Mutating a nanobody against an AMMECR1 domain-containing protein

The target is an AMMECR1 domain-containing protein from Strongyloidea: MTGGAASVDMAVFCFDVIAAAVNNHSDPPVPPSIPNDKFPLFVTWKKGSHRRLRGCIGTFSQLHLHTGLRDYAITSAFHDSRFDPVRKEEIPHLHCGVSLLIKFESAHDYMDWTIGMHGIRIHFMDGSIRRDAVYLPEVAYEQGWDHLETINNLIEKGGYRGRIDEGFRLSLQVTRFQSSKVMISYDEYMRYKRALK

The starting nanobody, numbered sequentially along its chain, is: DVQLVESGGGLVQPGGSLRLSCAASGDTSSIYVMGWYRQAPGKQRELVATIFNNGRTRYADSVKGRFTISRDNAKNTVYLQMNSLRPEDTAVYYCNALAKLSYAYTLSYWGQGTLVTVSS

A model of the two together, with the target as the first chain:
Amino acid sequence: MTGGAASVDMAVFCFDVIAAAVNNHSDPPVPPSIPNDKFPLFVTWKKGSHRRLRGCIGTFSQLHLHTGLRDYAITSAFHDSRFDPVRKEEIPHLHCGVSLLIKFESAHDYMDWTIGMHGIRIHFMDGSIRRDAVYLPEVAYEQGWDHLETINNLIEKGGYRGRIDEGFRLSLQVTRFQSSKVMISYDEYMRYKRALK
Amino acid sequence: DVQLVESGGGLVQPGGSLRLSCAASGDTSSIYVMGWYRQAPGKQRELVATIFNNGRTRYADSVKGRFTISRDNAKNTVYLQMNSLRPEDTAVYYCNALAKLSYAYTLSYWGQGTLVTVSS
């Protein structure tokens, strides 16, 4: 895998990790096809034919994929406090998603990103307080926001309660980024496992 | 970023009570779930209790009727009232907060932990 692209191998590994955990087996080895580069990542579990959210935890910290995928497969399945831990009997009904955050770039200003393609992170000073906030790539699109609406909401999400004018918006340190995603069902996971032989 | 600071841990005799507190600071407007986990030596970290922004709560079976989670939204602080403590409640207790990034995607933040020891 290159360029931070999420791959089926990663989602297969996440399934292996939680399957081992519910059976009290030792941690599975990481497939050699998964490079150990660093990425921010999220692991998502969805359940059933309607793909209802079952757990999804991640981080903006740069993590080595080998430990990151293992840790967040576990965290999202068993330590998402919104849900009970995944049970062994649920696993055949799950879908696993892996999302890697990639292509972090300094943006020239708050307009220098593409709605529907980029997430954005801002850093700014609120008096002497350093603040930051982030939106994932899908947020502005799903909300129907333009660039101005998005940045104003993001400043408020960061805790700023003062006047937001064009001078303030132009003073922001803005980073844009993208995501690479894969989602597989348990049936796809099992087909993949059988084909590895 | 979100920072979580726990307090209230300590040594207590069986049958006693403790109240844990966890104060959240930083980018707290996106927090929508807070809770407590615990980890005893040699055991996996386990959920104790959670509380949602709408007031809904969830408890582990082992603590139902003895522990109560509550939240002060104005202070961004969650509390765990632990009554009728038993030696098996001995653990490091960790505060956890979930911050929403989008419908599905959530960040999870952890405190440093506070030790609770129940022994005579």
């Amino acid at each position: 895998m290159t360029g931070g692209a999420a791959s089926v191998d990663m989602a297969v590994f996440c399934f292996d990790v939680i399957a081992a955990a519910v059976n009290n087996h030792s941690d599975p080895p990481v497939p050699p096809s998964i490079p150990n580069d660093k990425f921010p990542l999220f692991v998502t579990w969805k359940k059933g034919s309607h793909r209802r959210l079952r757990g999804c935890i991640g981080t903006f910290s740069q993590l080595h994929l080998h430990t990151g995928l293992r840790d967040y497969a576990i965290t999202s399945a068993f330590h998402d406090s919104r849900f009970d831990p995944v049970r062994k009997e649920e696993i055949p009904h799950l879908h696993c998603g892996v999302s890697l955050l990639i292509k972090f770039e300094s943006a020239h200003d708050y307009m220098d990103w593409t709605i529907g393609m980029h997430g954005i992170r801002i850093h700014f000073m609120d008096g002497s307080i350093r603040r930051d906030a982030v939106y994932l790539p899908e947020v502005a699109y799903e909300q129907g926001w333009d660039h101005l609406e998005t940045i104003n909401n993001l400043i408020e999400k960061g805790g700023y309660r003062g006047r937001i004018d064009e001078g303030f918006r132009l003073s922001l340190q803005v980073t844009r980024f993208q995501s690479s995603k894969v989602m597989i069902s348990y049936d796809e996971y099992m087909r993949y496992k059988r084909a590895l032989k | 970023d979100v920072q979580l600071v726990e307090s209230g841990g300590g040594l207590v005799q069986p049958g006693g009570s403790l109240r844990l507190s966890c104060a959240a600071s930083g980018d707290t407007s996106s927090i929508y779930v807070m809770g407590w986990y615990r980890q005893a030596p040699g055991k996996q970290r386990e959920l104790v209790a959670t509380i949602f922004n709408n007031g809904r709560t969830r408890y582990a079976d082992s603590v139902k009727g003895r522990f109560t989670i509550s939240r002060d939204n104005a202070k961004n602080t969650v509390y765990l009232q632990m009554n009728s403590l038993r030696p098996e409640d001995t653990a490091v207790y960790y505060c956890n907060a979930l911050a929403k990034l989008s419908y599905a995607y959530t960040l999870s933040y952890w405190g440093q932990g506070t030790l609770v020891t129940v022994s005579s």

Every structure and binding effect here is a computational prediction rather than a laboratory measurement.

1. We begin with S108A in the binder's CDR3, where the serine rests against target I57. As far as predicted binding goes, S108A is detrimental, so the starting design remains the parent. The alanine forms a backbone hydrogen bond with target G58, but CDR2 loses contacts with target S81 and R82, which may be the cost.

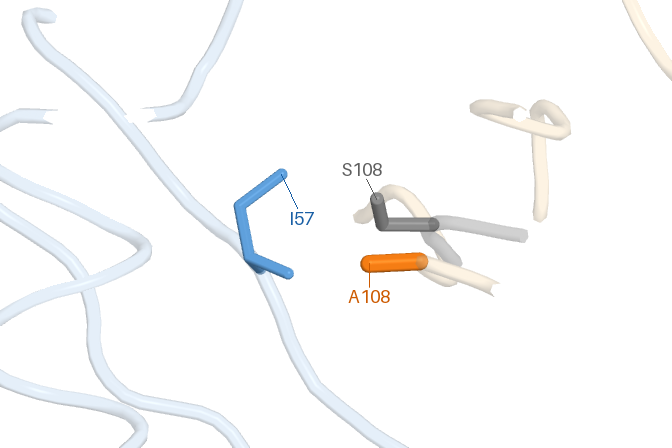
Binder mutation S108A beside target I57, with the old side chain gray, the new one orange and target residues blue. Throughout, dashed lines are the polar contacts of just the one model drawn; the description keeps to bonds found in a majority of the models.

2. Next is S30G+Y32P in CDR1. S30 grazes target K157, while Y32 lies against target R82 and hydrogen bonds to it. If this pair is introduced, binding is expected to weaken, and we keep the parent. Neither replacement holds a steady contact. Losing the tyrosine is a plausible cause, though glycine and proline could also reshape the loop.

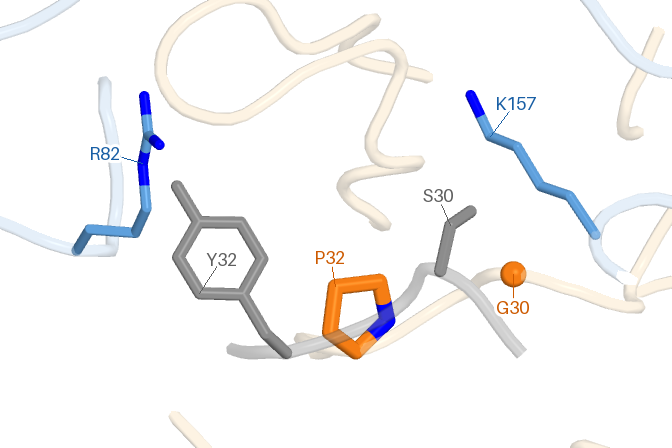
S30G+Y32P with target R82 and K157.

3. Now take R58I+Y103W. In CDR2, R58 forms a salt bridge with target D84, touches F83 and hydrogen bonds to the S81 backbone; in CDR3, Y103 brushes target L53. Honestly, this mutant looks like a large step backward in predicted binding, and we drop it. It cannot be placed reliably on the target. Isoleucine cannot make the arginine's polar bonds, but the bulky tryptophan may share the blame.

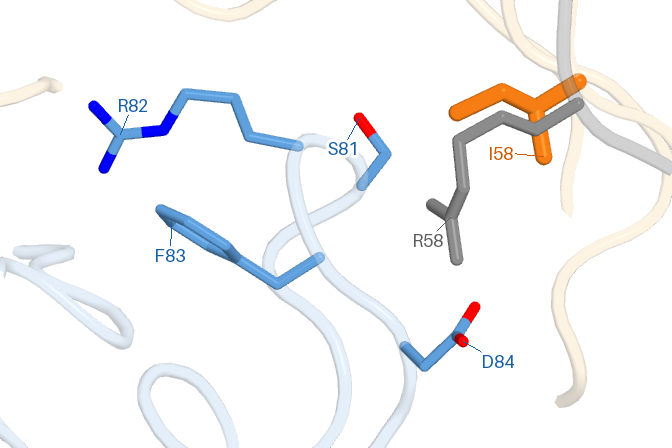
R58I with target S81, R82, F83 and D84.

4. In F52E+Y103E, we replace a CDR2 phenylalanine that leans on target R82 and the tyrosine that skims target L53. Predicted binding is improved, and this candidate becomes the parent. E52 only grazes target S81, while the E103 backbone hydrogen bonds to R82. Elsewhere, binder D1 gains a salt bridge with target R121, and binder Q44 a hydrogen bond with target D27. The gain may reflect a resettled interface, and we cannot credit either glutamate alone.

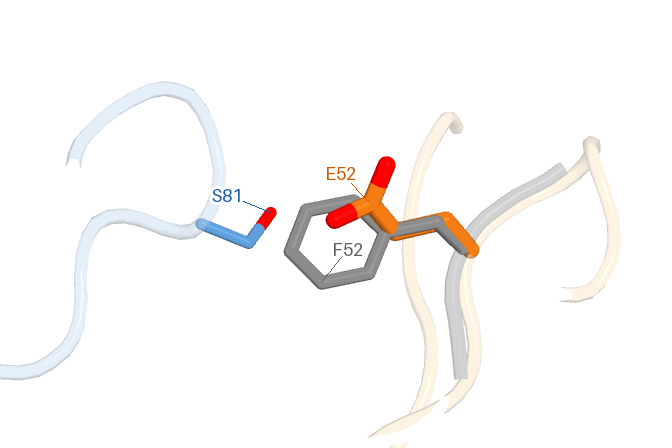
F52E near target S81, with the old binder laid onto the new pose.

5. A104L enlarges a CDR3 residue whose backbone hydrogen bonds to target R82. The likely effect is that binding gets weaker, so the parent stays. Leucine reaches target L53, but the R82 bond disappears, as does the contact of binder L98 with target I57. The added hydrophobic contact apparently fails to pay for these losses.

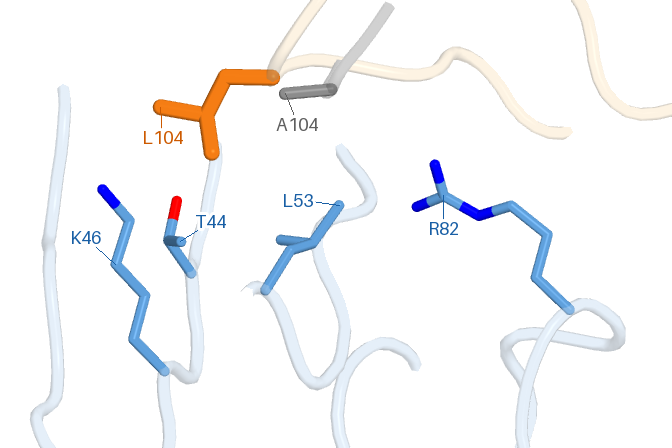
A104L with target T44, K46, L53 and R82.

6. L98Y+L107S changes two CDR3 leucines: L98 sits against target I57, and L107 against target F42, T59 and F60. We score the variant, and the predicted verdict is strongly detrimental, so it is discarded. No dependable binding arrangement emerges. Serine probably leaves the aromatic patch poorly covered, and tyrosine may crowd I57, but we cannot separate the two.

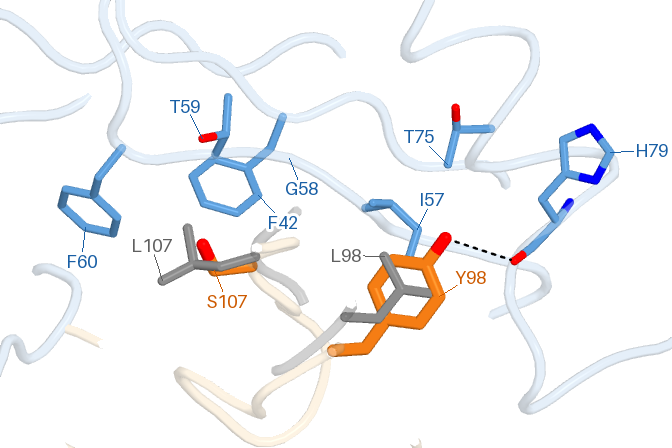
L98Y+L107S with target F42, I57, G58, T59, F60, T75 and H79.

7. Y105W concerns the CDR3 tyrosine nestled against target F42, C56 and L136. For modelled binding, Y105W is detrimental, and the parent stands. Tryptophan keeps those neighbors and adds target S99 and K181, while binder V33 loses its contact with target S81. The contacts offer no clear explanation; perhaps the larger ring fits less comfortably.

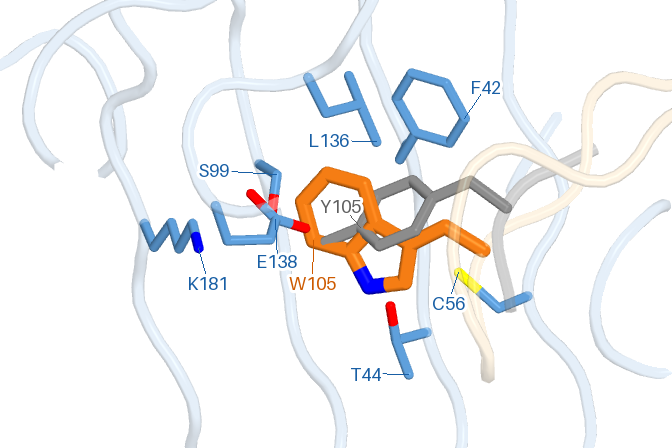
Y105W with target F42, T44, C56, S99, L136, E138 and K181.

8. With E52R+E103Y, we replace one glutamate that brushes target S81 and another whose backbone bonds to target R82. If both go in, binding is predicted to weaken, so we retain the glutamates. The new residues touch the target only lightly, the backbone bond is gone, and binder D1 loses its salt bridge. An arginine beside target R82 may also be electrostatically unwelcome.

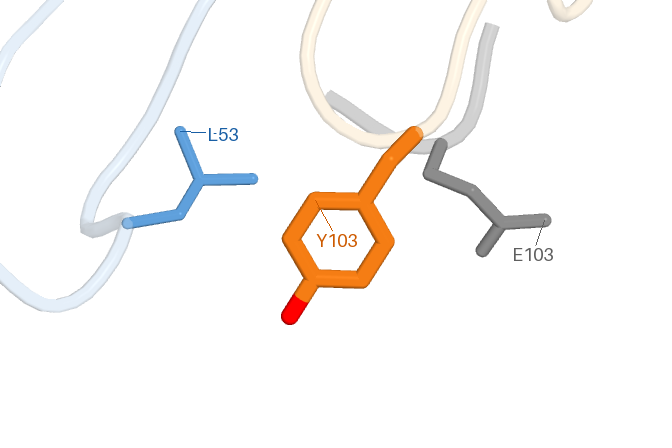
E103Y beside target L53.

9. Consider E52F+T106V. E52 skims target S81; T106, in CDR3, touches target I57, hydrogen bonds to R82 and pairs backbone to backbone with C56 and G58. Honestly, the prediction looks like a wash, and the parent is unchanged. Both new side chains lean on R82, and valine keeps the G58 bond but loses the one to C56. Gains and losses may simply cancel.

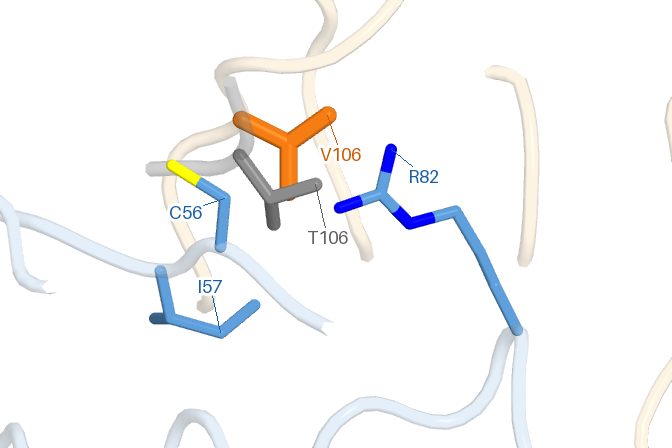
T106V with target C56, I57 and R82.

10. E52L+L101I pairs that lightly engaged glutamate with a CDR3 leucine that contacts target F42, F60 and L136 and uses its backbone to bond to K157. Computed binding is severely impaired, and we set the candidate aside. L52 finds no stable partner, and I101 loses F42 and K157. Branching close to the backbone may suit this hydrophobic patch poorly, although E52L could contribute as well.

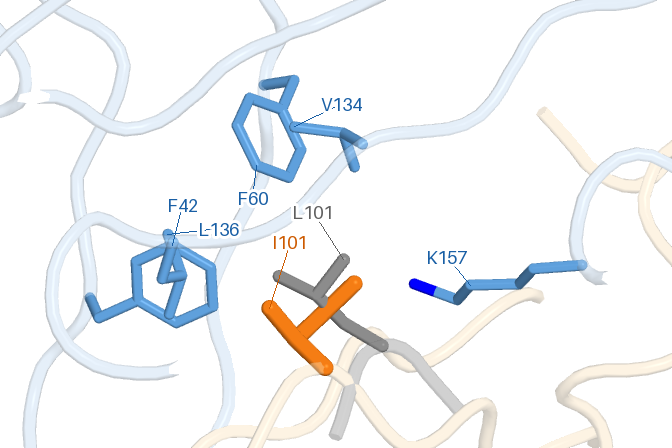
L101I with target F42, F60, V134, L136 and K157.

11. Next comes A104E+T106V. The A104 backbone bonds to target R82, while T106 engages target C56, I57, G58 and R82. The expected effect is stronger binding, and this is our new parent. E104 keeps the R82 bond, reaches target L53 and adds a salt bridge with K46. V106 preserves both backbone bonds and lies against I57 and R82. Unlike leucine at 104, glutamate gains contacts without surrendering the old one, which may help, though its effect is not isolated.

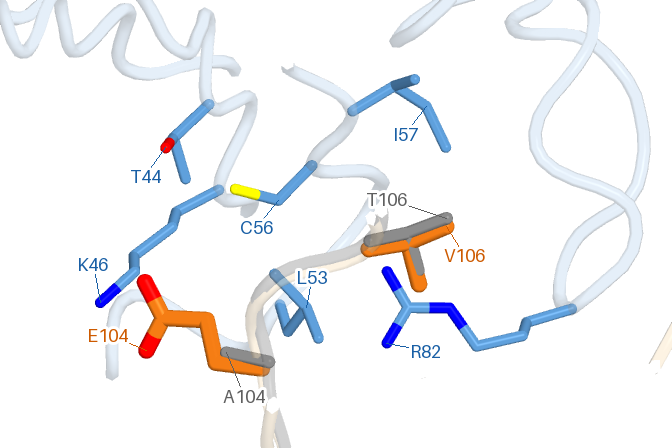
A104E+T106V with target T44, K46, L53, C56, I57 and R82.

12. Y32A+E52D shortens the tyrosine resting on target R82 and the glutamate grazing target S81. Once scored, its predicted verdict is detrimental, so we stay with the parent. Neither shorter side chain keeps a steady contact, suggesting that reach matters here. Binder D27 also comes close to target D132, a potentially repulsive pairing.

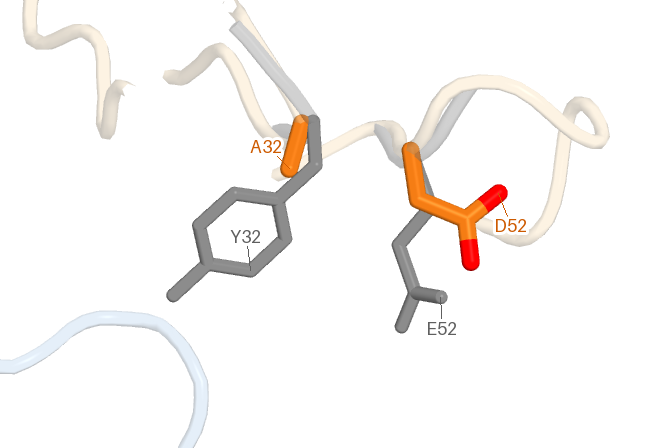
Y32A+E52D, with the old binder laid onto the new pose and no target residue near enough to draw.

13. V33A trims a CDR1 valine that makes only glancing contact with target S81. As far as predicted binding goes, V33A is neutral, and we keep valine. Alanine brushes S81 in the same way, so the extra methyl groups seem to contribute little in this parent.

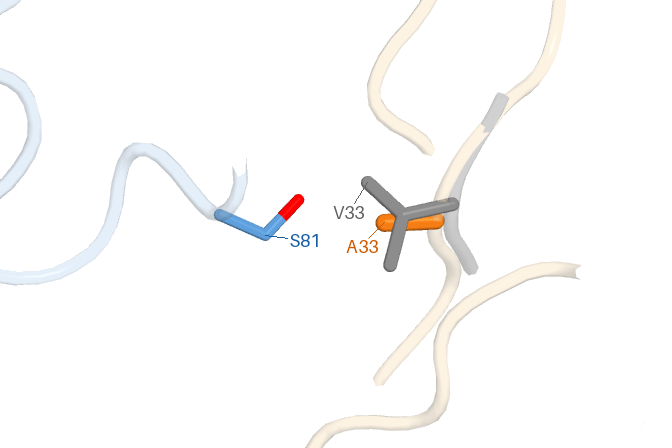
V33A beside target S81.

14. We return to S108A, with the serine now touching target Y72 and bonding backbone to backbone with G58. If alanine is introduced here, binding is expected to stay about the same, and the parent is retained. Both contacts survive, so the hydroxyl appears dispensable. Compare the first candidate: the same mutation can behave differently in a different parent.

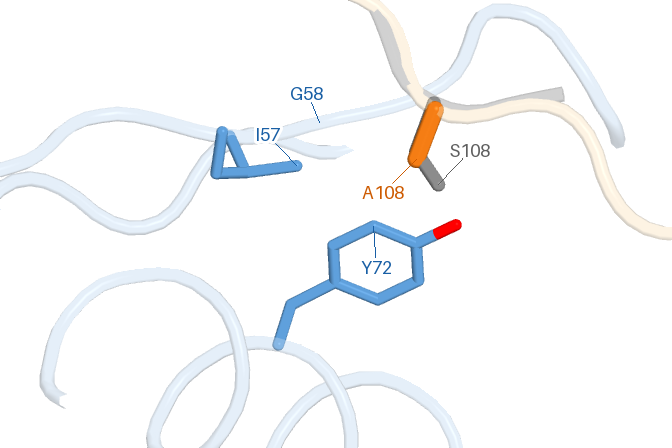
S108A with target I57, G58 and Y72.

15. E52L+S108G removes that side chain entirely, from beside target Y72 and G58, and replaces the glutamate near target S81. Honestly, the mutant looks like a major step backward in the model, and we leave it behind. Glycine keeps the G58 bond but loses Y72, and may loosen the loop. L52 again has no steady contact. Both candidates containing E52L fare very poorly, which makes it suspect without isolating it.

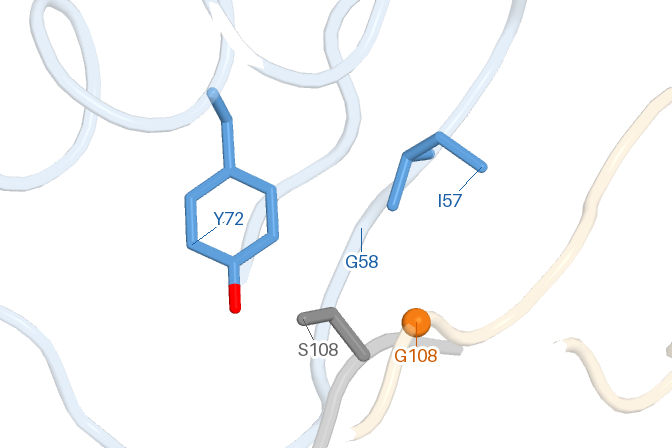
S108G with target I57, G58 and Y72.

16. V106S changes the valine that lies against target I57 and R82 and pairs with the C56 and G58 backbone. Predicted binding is improved, and we carry serine forward in the new parent. It gives up the side-chain packing but keeps the backbone bonds. Meanwhile, binder Y32 hydrogen bonds to target R82, and binder V33 and E52 settle against target S81. A smaller residue may let these neighbors fit more closely.

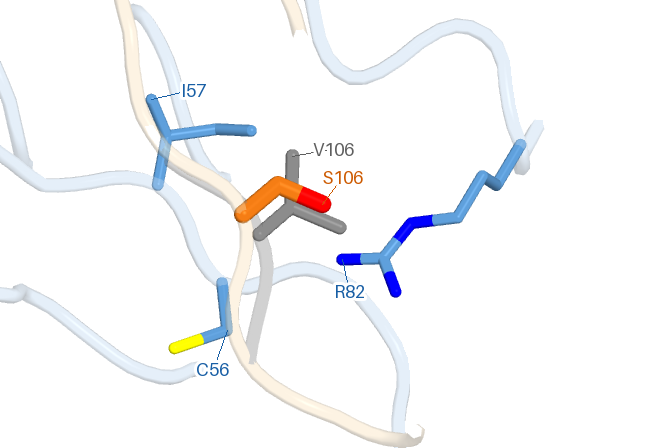
V106S with target C56, I57 and R82.

17. E103K+E104M replaces two glutamates whose backbones bond to target R82; E104 also touches target L53 and forms the salt bridge with K46. The likely effect is that binding gets neither stronger nor weaker, so the glutamates stay. K103 only skims L53 and R82, while M104 keeps the L53 contact and the R82 bond. The salt bridge is lost, suggesting that negative charge here is not essential.

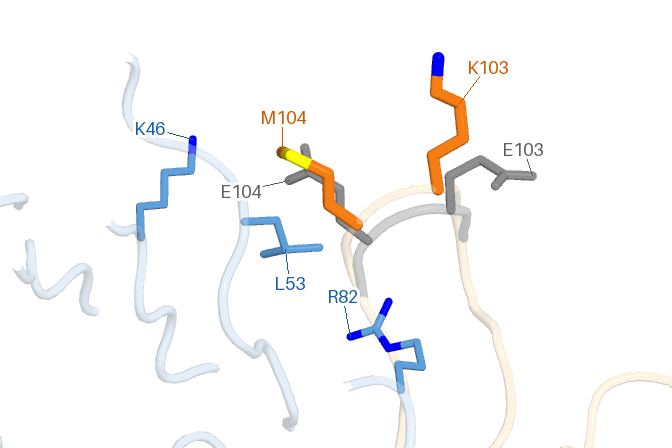
E103K+E104M with target K46, L53 and R82.

18. Y105I replaces the tyrosine that contacts target F42, C56 and L136 and now hydrogen bonds to K181. Scoring this variant gives a strongly detrimental prediction, and the parent stands. Isoleucine keeps F42 and C56 but loses L136 and K181, and the binder shifts position. Since tryptophan also fares worse, this site seems to favor tyrosine's particular size and shape, and possibly its hydroxyl.

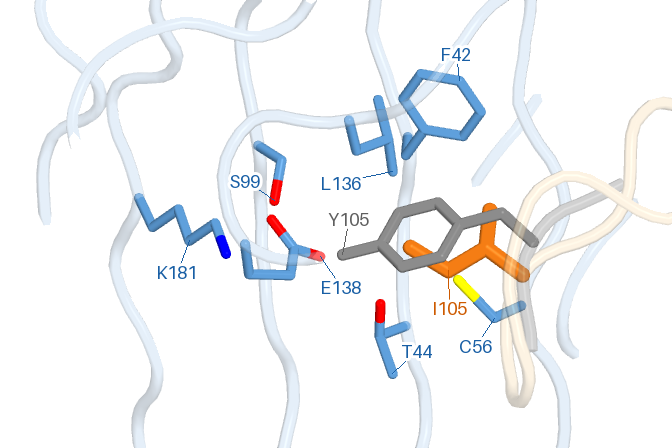
Y105I with target F42, T44, C56, S99, L136, E138 and K181.

The best design is candidate 16, which carries F52E+Y103E+A104E+T106S relative to the start. It is predicted to bind far better than the starting nanobody, and its interface is modelled with confidence.

Its sequence is: DVQLVESGGGLVQPGGSLRLSCAASGDTSSIYVMGWYRQAPGKQRELVATIENNGRTRYADSVKGRFTISRDNAKNTVYLQMNSLRPEDTAVYYCNALAKLSEEYSLSYWGQGTLVTVSS

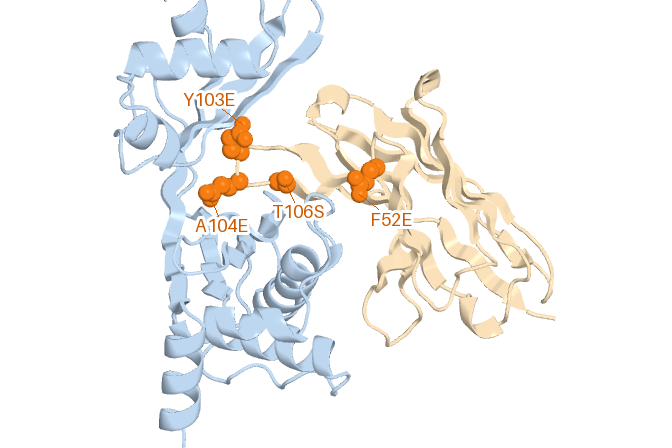
The whole final complex, with the target pale blue, the binder pale orange and side chains that differ from the start shown as orange spheres.

So what does this target want? The predictions favor a CDR3 that covers the hydrophobic surface around target F42, F60 and L136 with L101, Y105 and L107, while L98 meets target I57. The evidence is clearest for tyrosine at 105, since the leucines change only in paired mutations. Binder positions 106 and 108 make backbone bonds with the target's C56 to G58 strand. Serine beats valine at 106, and either serine or alanine serves at 108 in the later parent.

Around the target's S81 to D84 loop, the predictions favor keeping the binder's aromatic Y32, its salt-bridging R58 and glutamate at 52. Position 104 does well with glutamate or methionine, which both touch target L53 while retaining the backbone bond to R82. The charges at 103 and 104 appear negotiable.

The predictions argue against tryptophan or isoleucine at 105 and leucine at 104. More tentatively, they discourage leucine at 52, isoleucine at 101, glycine at 108, and stripping away the side chains at 32, 58 or 107.